User: How can an antibody grip a surface that mixes exposed hydrophobic side chains with small hydroxyls, charged groups and bare backbone? My target is the phosphocarrier protein HPr from Fusibacter, and my binder is an antibody Fv.

Target sequence: MEKNLILTAEAGFHARPASIFAKKAMEYSGDVTITFEGKEINGKSVMSILTLGAVCDSAITIKVVGEEEALMMDQLVEIVETMK

Starting design: VH: DVQLQESGPSLVKPSQTLSLTCSVTGDSIGNKAWSWIRKFPGNRLEYMGFVLGIGLTFYNPSLKSRISITRDTSKNQYYLDLNSVTTEDTATYYCANLLPSYWGQGTLVTVSA VL: DIVLTQSPATLSVTPGNSVSLSCRASQSVLSDLHWYQQKSHESPRLLIKYADELVSGIPSRFSGSGSGTDFTLSINSVETEDFGMYFCQQSFEDLLTFGGGTKLEIK

Folding the sequences together gives this model.
């Protein structure tokens, strides 16, 4: 399943939320990917998230594929929507 | 321009700790990822790990408990400690920020009795 | 570990001719594959990021293609300054890995 989100954090997808997101995604046995400006990266990798360069007001797409993907998606979306 | 410079000893004895410093100028190490990479004789590159400006680390599992990467944001430096070295740790060591791509000049460290 | 296999190990070329360098990943890395040049006694220099994005300041004779497991670096009309080592590197996982390299040398 996929969801489109807008980053609202002033510093974008910076080190702290990137670390929280990747750590949560690592708990999932399926795939987690993030797409930004046509670049598709592994959402379980802190380095990959940081190198996306997604800033405040960037549109990203999260894709989750696997068992209980709706539950994982809800958790990841909450991290993105509550990041500062 | 961002510049990175390695410093530390060029010769280390077996069983000792290899300690290197990377000094960063032209940017703050705050909210970025800072890496150590080494190149063995024979041109094989090995990623050793990174430290984030917030202090979180990732280490190559092959180096496990031997490696520690730390930073000091007030000095704008980050560090490599590699414990219990052997002659197989002889390599050119680079500090780097991989995107945008900035690399130090590299420093050869020889592990020899 | 994601293994990157580069071929050929050595590529001899006459300046002015074009070449292609191969990098094959042991599993999909999406497009998270980057190409570096390293000349003797120098640090690696990033040429191509994300499989096909030419880095600012790199000559347009360099190009990259591929996704998933098969990637190619192409050099159109090789110049004498292009001789040296070429490495691919993946950033799909936090354990970054490099290929074994291709040596580009004058024929």

Advisor: It has to cover the greasy groups while finding hydrogen-bond partners for the polar atoms it buries. All the structures and binding outcomes here come from computation, not measurement. Numbering is sequential along each chain; residues marked heavy or light are the antibody's, and the rest are HPr's.

Initially, heavy A33 and F50 meet target M47, heavy L52 meets V46, heavy I54 lies against A15 and R16, and heavy L99 against T51. The light chain covers target K39 to N42 and hydrogen-bonds to N42, S45 through S48, and T51.

User: What happens with heavy I54E, heavy L99E and light D32H?

Advisor: The predicted effect is neutral, so the starting design stays. The glutamates give up the packing on target A15, R16 and T51. Meanwhile, light H32 keeps I41 and adds a hydrogen bond to the E40 backbone, heavy L52 reaches A15, and heavy L98 reaches M47. Gains and losses may cancel.

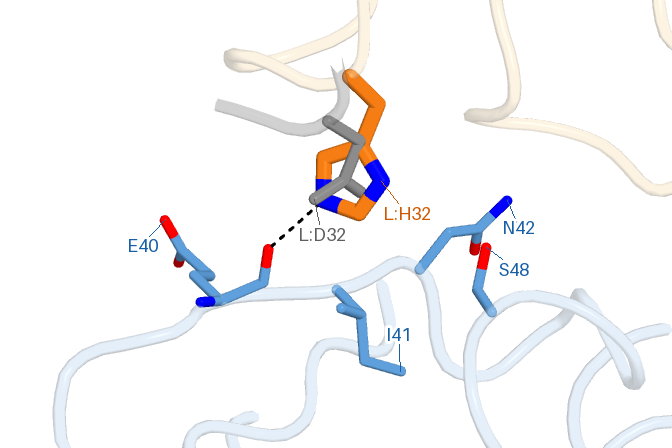
Light D32H near target E40, I41 and N42, with the old side chain gray, the new one orange and target residues blue. Each close-up shows one of several predicted models, with close polar atoms joined by dashes; the discussion ignores those that don't recur across predictions.

User: And heavy N31D with light Y50F and light F92W?

Advisor: Again the predicted effect is neutral, and nothing carries forward. Without its hydroxyl, light F50 trades a hydrogen bond to target T51 for packing on I41 and T51. Light W92 also reaches I41, and heavy D31 bonds to H14, but light L30 slips off I41.

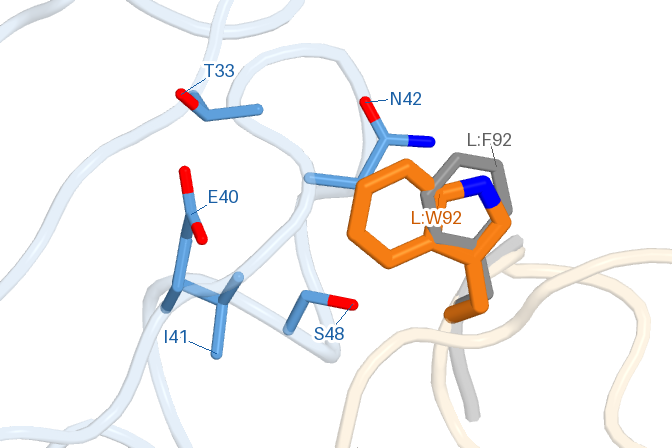
Light F92W beside target I41, N42 and S48.

User: What about heavy L52M, light E93N and light D94S?

Advisor: The predicted effect is strongly negative. In the starting design, light D94 hydrogen-bonds to target S45 and the backbone of V46 and M47. A carboxylate suits the exposed amides at a helix's start, and serine may be a poor substitute. However, this variant has no reliable modelled placement, and the other mutations could contribute.

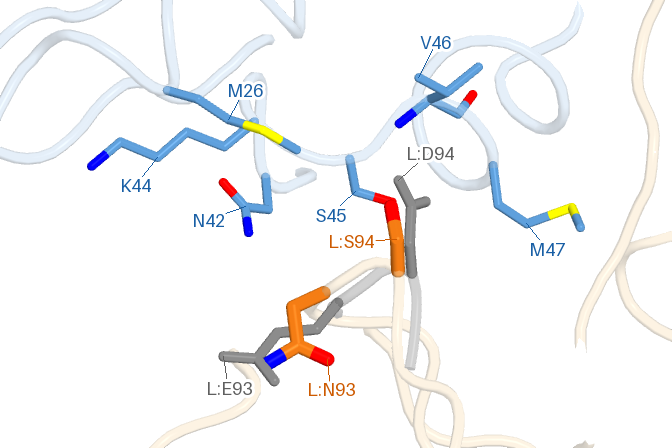
Light D94S and E93N, overlaid on the earlier design's pose, near target S45, V46 and M47.

User: How do light D32Y and light D94N fare?

Advisor: They have a large negative predicted effect, with no trustworthy bound arrangement. Asparagine keeps aspartate's shape without its charge, which suggests that charge matters at light 94. A bulky light Y32 beside target I41 could also be responsible.

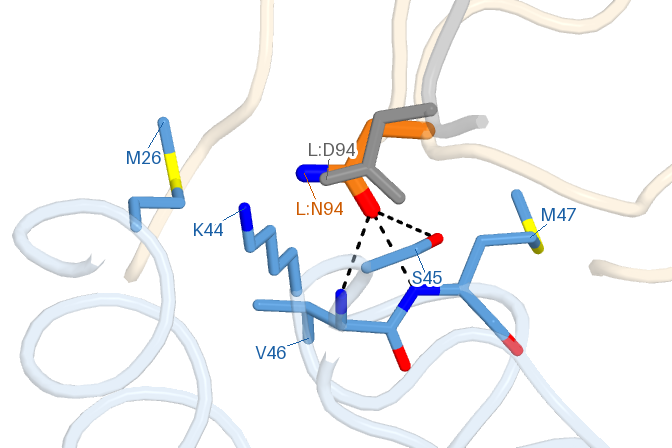
Light D94N with target K44, S45, V46 and M47.

User: What do heavy L56I and light D32S do?

Advisor: Their predicted effect is positive, making this the best design so far. Heavy 56 only grazes target S19 before and after, light S32 withdraws from I41, and heavy L98 gains packing on L50. Removing an acid near target E40 may ease repulsion, though the contacts give no clear explanation.

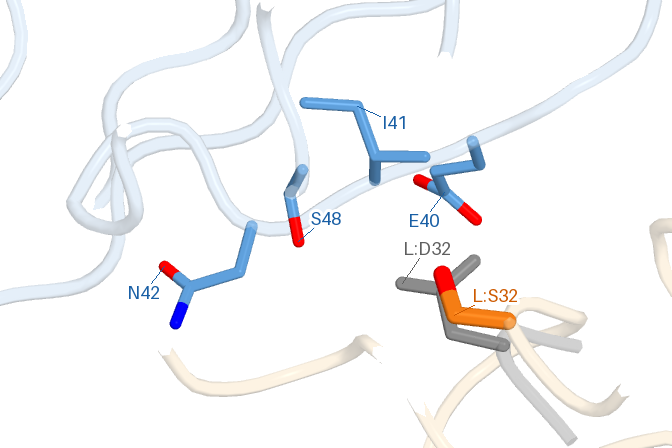
Light D32S next to target E40, I41 and N42.

User: From there, what about heavy L98Y, light E93W and light D94Y?

Advisor: The predicted effect is sharply negative, and the complex cannot be placed with confidence. Heavy L98 had fitted against target M47, L50 and T51, while light D94 held the helix's start. Large aromatic rings may crowd these sites, and the carboxylate is gone again.

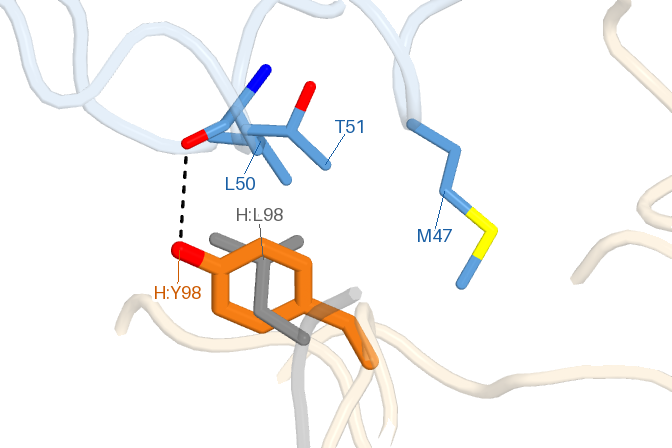
Heavy L98Y with target M47, L50 and T51.

User: Suppose the mutations are light S91N and light F92Q.

Advisor: The predicted effect is neutral, so neither is kept. Light N91 adds a hydrogen bond to target T51 as light Y50 loses its own, and light S31 gains bonds to the E40 backbone. Light Q92 preserves the bonds to N42 and S48, which involve backbone and need no ring.

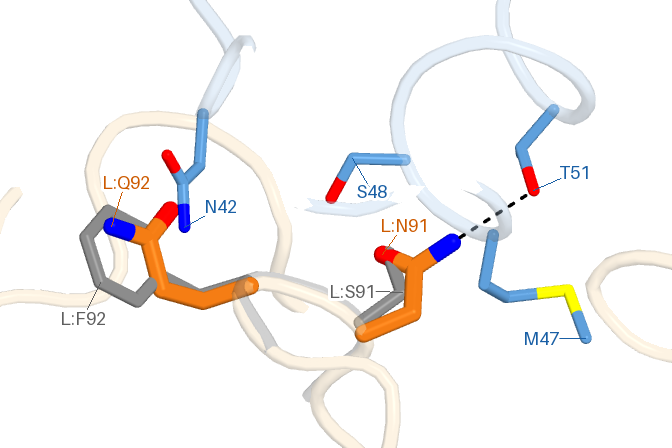
Light F92Q and S91N near target N42, S48 and T51.

User: What comes of heavy L98I, heavy L99D and light L30A?

Advisor: Together they have a strongly negative predicted effect. Heavy I98 pulls back from target M47, L50 and T51, and the short light A30 loses leucine's packing on E40 and I41. Heavy D99 brings a charge against T51. Thinner hydrophobic cover in two places is a plausible cause, though no single mutation can be blamed.

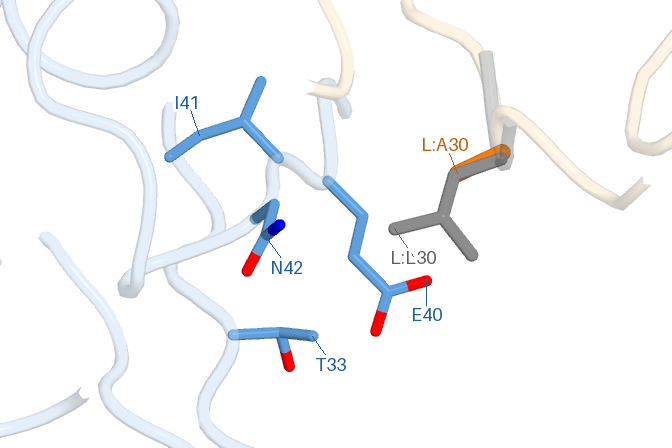
Light L30A near target E40, I41 and N42.

User: And light S91N with light F92Y and light E93N?

Advisor: This combination has a positive predicted effect and becomes the best design so far. Light N91 again takes over the bond to target T51, light S31 engages the E40 backbone, and light Y92 retains N42 and S48. Light L96 now meets M47, while light N93 stays peripheral. Since light S91N is neutral when paired with light F92Q, the difference presumably lies in the tyrosine, the removal of light E93's charge, or both.

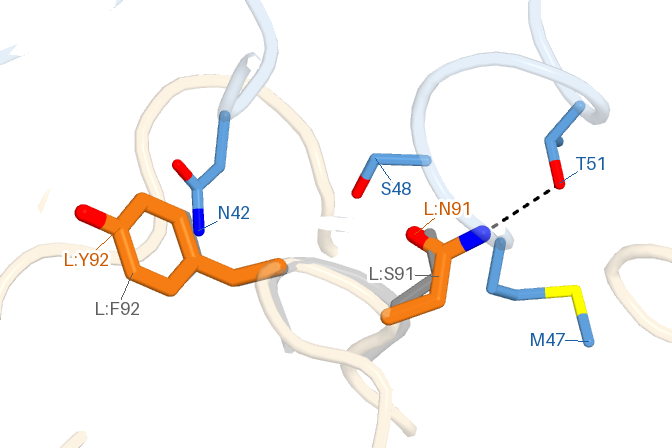
Light F92Y and S91N beside target N42, S48 and T51.

User: How does that design respond to heavy I54P, light S31T and light N91S?

Advisor: The predicted effect is negative by a wide margin. Heavy P54 abandons target A15 and R16, and proline may also distort its loop. Light S91 gives up asparagine's bond to T51, although light Y50 recovers one, and light T31 keeps only part of the bonding to the E40 backbone. Any of these losses could matter.

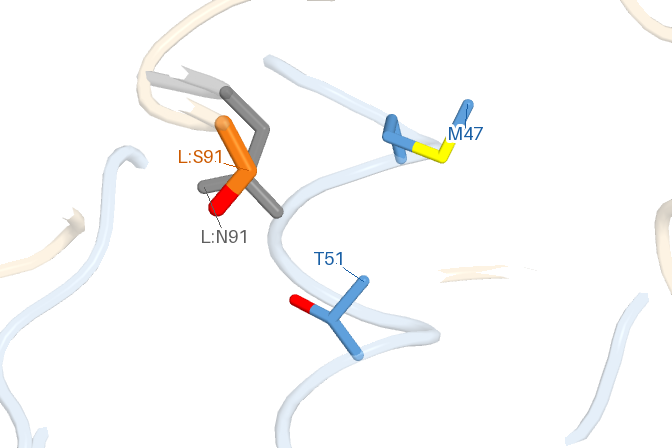
Light N91S with target M47 and T51.

User: What about heavy N31D, light S31T and light A51I?

Advisor: Here the predicted effect is positive, and all three enter the best design so far. Light T31 preserves serine's bonds to the target E40 backbone and adds packing on that residue, plausibly through its extra methyl group. Heavy D31 only brushes A15, and light 51 has no lasting contact before or after. Threonine offers the most visible explanation, but indirect help from the others is possible.

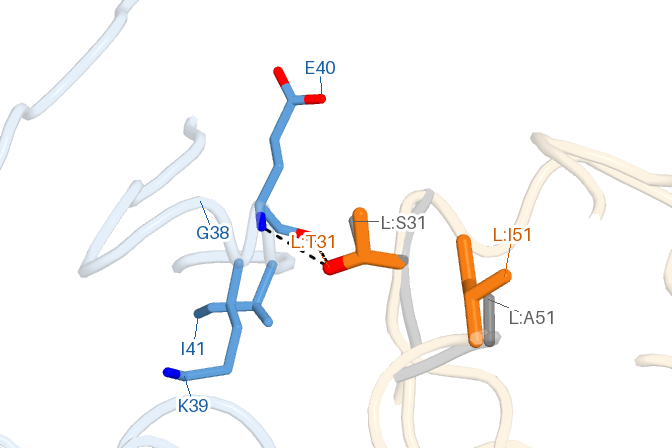
Light S31T and A51I near target K39, E40 and I41.

User: What follows from heavy S35G, light Y92D and light D94L?

Advisor: The predicted effect is negative. Leucine's side chain cannot hydrogen-bond, so light L94 loses the links to target S45, V46 and M47. Light D92 keeps its backbone bonds but stops packing on N42, and heavy G35 loses a faint contact with M47. Once more, a setback accompanies the replacement of light D94.

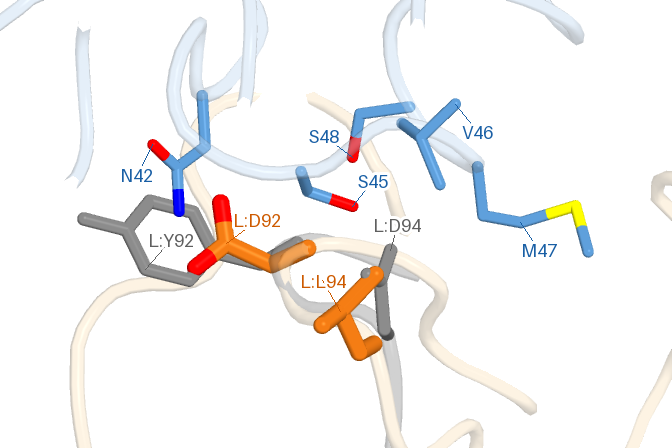
Light Y92D and D94L beside target N42, S45, V46 and M47.

User: And heavy L99E, light T31S and light Y92F?

Advisor: Their predicted effect is neutral, leaving the best design so far unchanged. Heavy E99 rests on target T51 as leucine does, light S31 retains the bonds to E40, and light F92 holds N42 and S48. With these contacts preserved, the hydroxyl of light Y92 seems dispensable, and the methyl of light T31 may matter little.

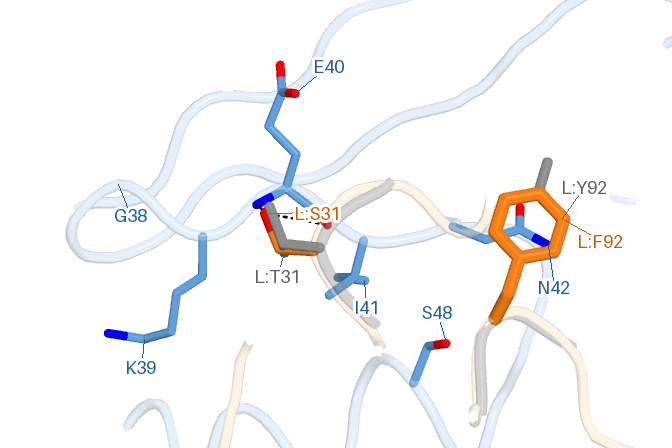
Light T31S and Y92F with target K39, E40, N42 and S48.

User: How do heavy F50I, heavy L98Y and light N91Y turn out?

Advisor: This variant has a large negative predicted effect. Light Y91 packs against target M47 and T51 but forfeits asparagine's bond to T51. Heavy I50 and Y98 keep their predecessors' partners, yet heavy L52 loses V46 and heavy I54 loses A15. The new rings may be shifting the fit across the interface.

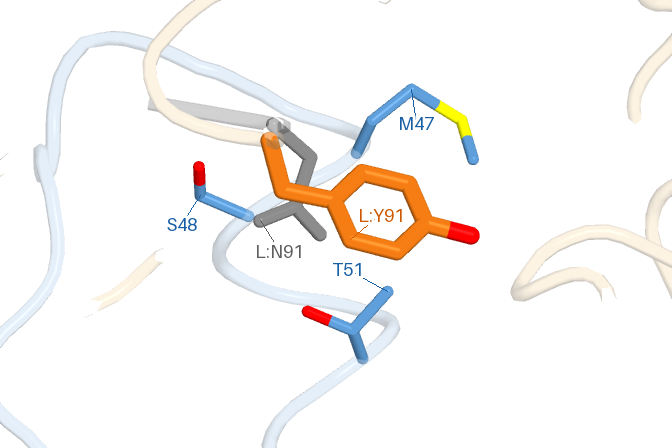
Light N91Y near target M47, S48 and T51.

User: What if the mutations are heavy L99P and light T31V?

Advisor: The predicted effect comes out negative. Valine resembles threonine in shape but lacks its hydroxyl, and light V31 loses the bonds to target E40, leaning on K39 instead. Light L30 also leaves E40. This suggests that a hydroxyl suits light 31, although heavy P99, still against T51, may reshape its own loop, where heavy L98 loses L50.

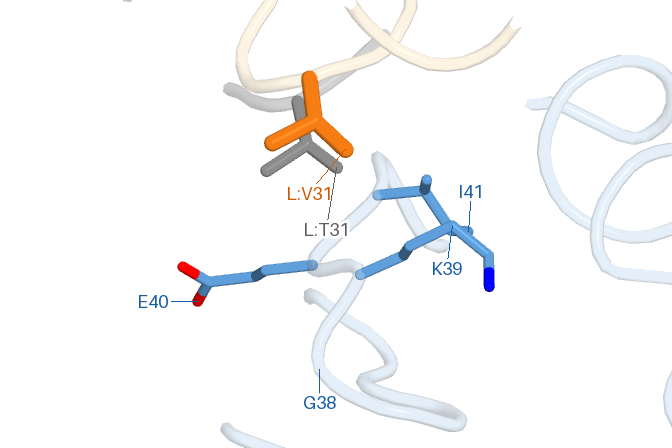
Light T31V next to target K39 and E40.

User: What do heavy I54E, heavy L98S and light N93Q give?

Advisor: They give a neutral predicted effect and are not kept. Heavy E54 loses target A15 but stays against the oppositely charged R16, while heavy S98 surrenders the packing on L50 and T51. Heavy D31 gains hydrogen bonds to H14 and the A15 backbone, which may compensate. Light Q93 remains at the margin.

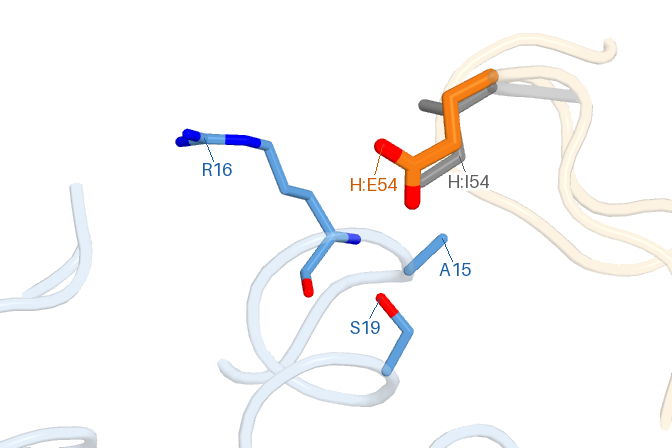
Heavy I54E beside target A15, R16 and S19.

User: And heavy A33M, heavy I54M and heavy L98I?

Advisor: Overall the predicted effect is neutral, so the best design so far stands. Heavy M33 reaches farther than alanine and settles against target V46 and M47, while heavy L52 moves from V46 to L50. Heavy M54 and I98 keep the existing partners. These hydrophobic swaps appear to redistribute the packing without improving it.

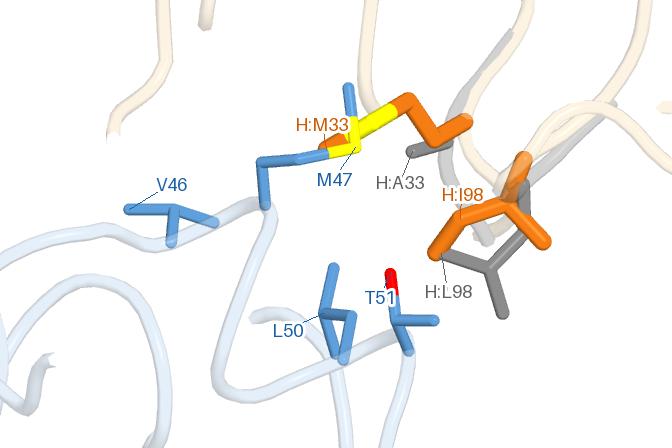
Heavy L98I and A33M with target V46, M47, L50 and T51.

User: What happens with heavy L98A, light L30F and light N93Q?

Advisor: Their predicted effect is negative. Heavy A98 no longer fits against target L50 and T51, and light F30 exchanges I41 for T33 while keeping E40. Light Q93 makes only glancing contact. The lost hydrophobic contacts probably outweigh the new ones, which include heavy A33 on M47.

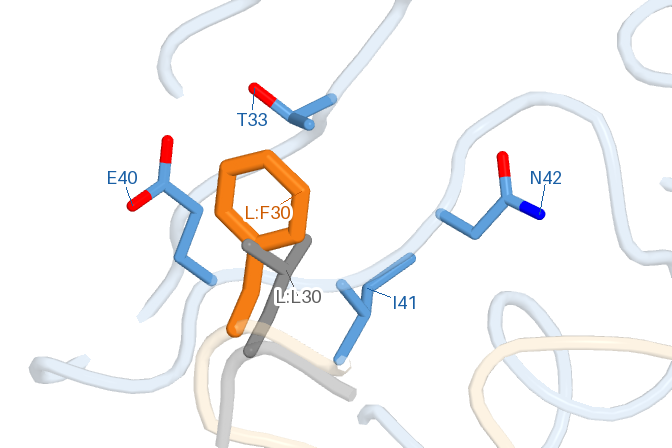
Light L30F near target T33, E40 and I41.

User: Which design is best overall?

Advisor: It is the one carrying heavy N31D and L56I with light S31T, D32S, A51I, S91N, F92Y and E93N. Its predicted effect relative to the start is strongly positive, and its interface is modelled with confidence.

Final design: VH: DVQLQESGPSLVKPSQTLSLTCSVTGDSIGDKAWSWIRKFPGNRLEYMGFVLGIGITFYNPSLKSRISITRDTSKNQYYLDLNSVTTEDTATYYCANLLPSYWGQGTLVTVSA VL: DIVLTQSPATLSVTPGNSVSLSCRASQSVLTSLHWYQQKSHESPRLLIKYIDELVSGIPSRFSGSGSGTDFTLSINSVETEDFGMYFCQQNYNDLLTFGGGTKLEIK

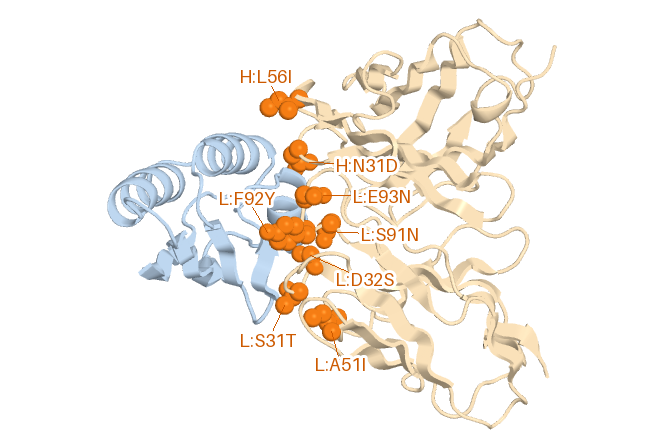
The whole final complex, with the target pale blue, the binder pale orange and side chains that differ from the start as orange spheres.

User: So what does this target want from a binder?

Advisor: The predictions favor well-placed polar groups with hydrophobic packing around them, though mutations come in groups, so each preference is an inference. The clearest is aspartate at light 94, bonding to target S45 and the backbone of V46 and M47; every variant replacing it fares worse. A small hydroxyl residue at light 31 suits the E40 backbone, and asparagine at light 91 reaches T51. Light 92 bonds to N42 and S48 through its backbone, with either phenylalanine or tyrosine fitting against N42.

For packing, the favored design puts heavy F50 and light L96 on target M47, heavy L52 on V46, heavy L98 on L50 and T51, light L30 on E40 and I41, and light Y50 on K39 and T51. Heavy 54 and 99 look more tolerant, each accepting glutamate in neutral variants.

The predictions argue against removing the light 94 carboxylate or the light 31 hydroxyl, putting tyrosine at light 91 or heavy 98, introducing proline at heavy 54 or 99, and loosening the packing of light L30 and heavy L98 together.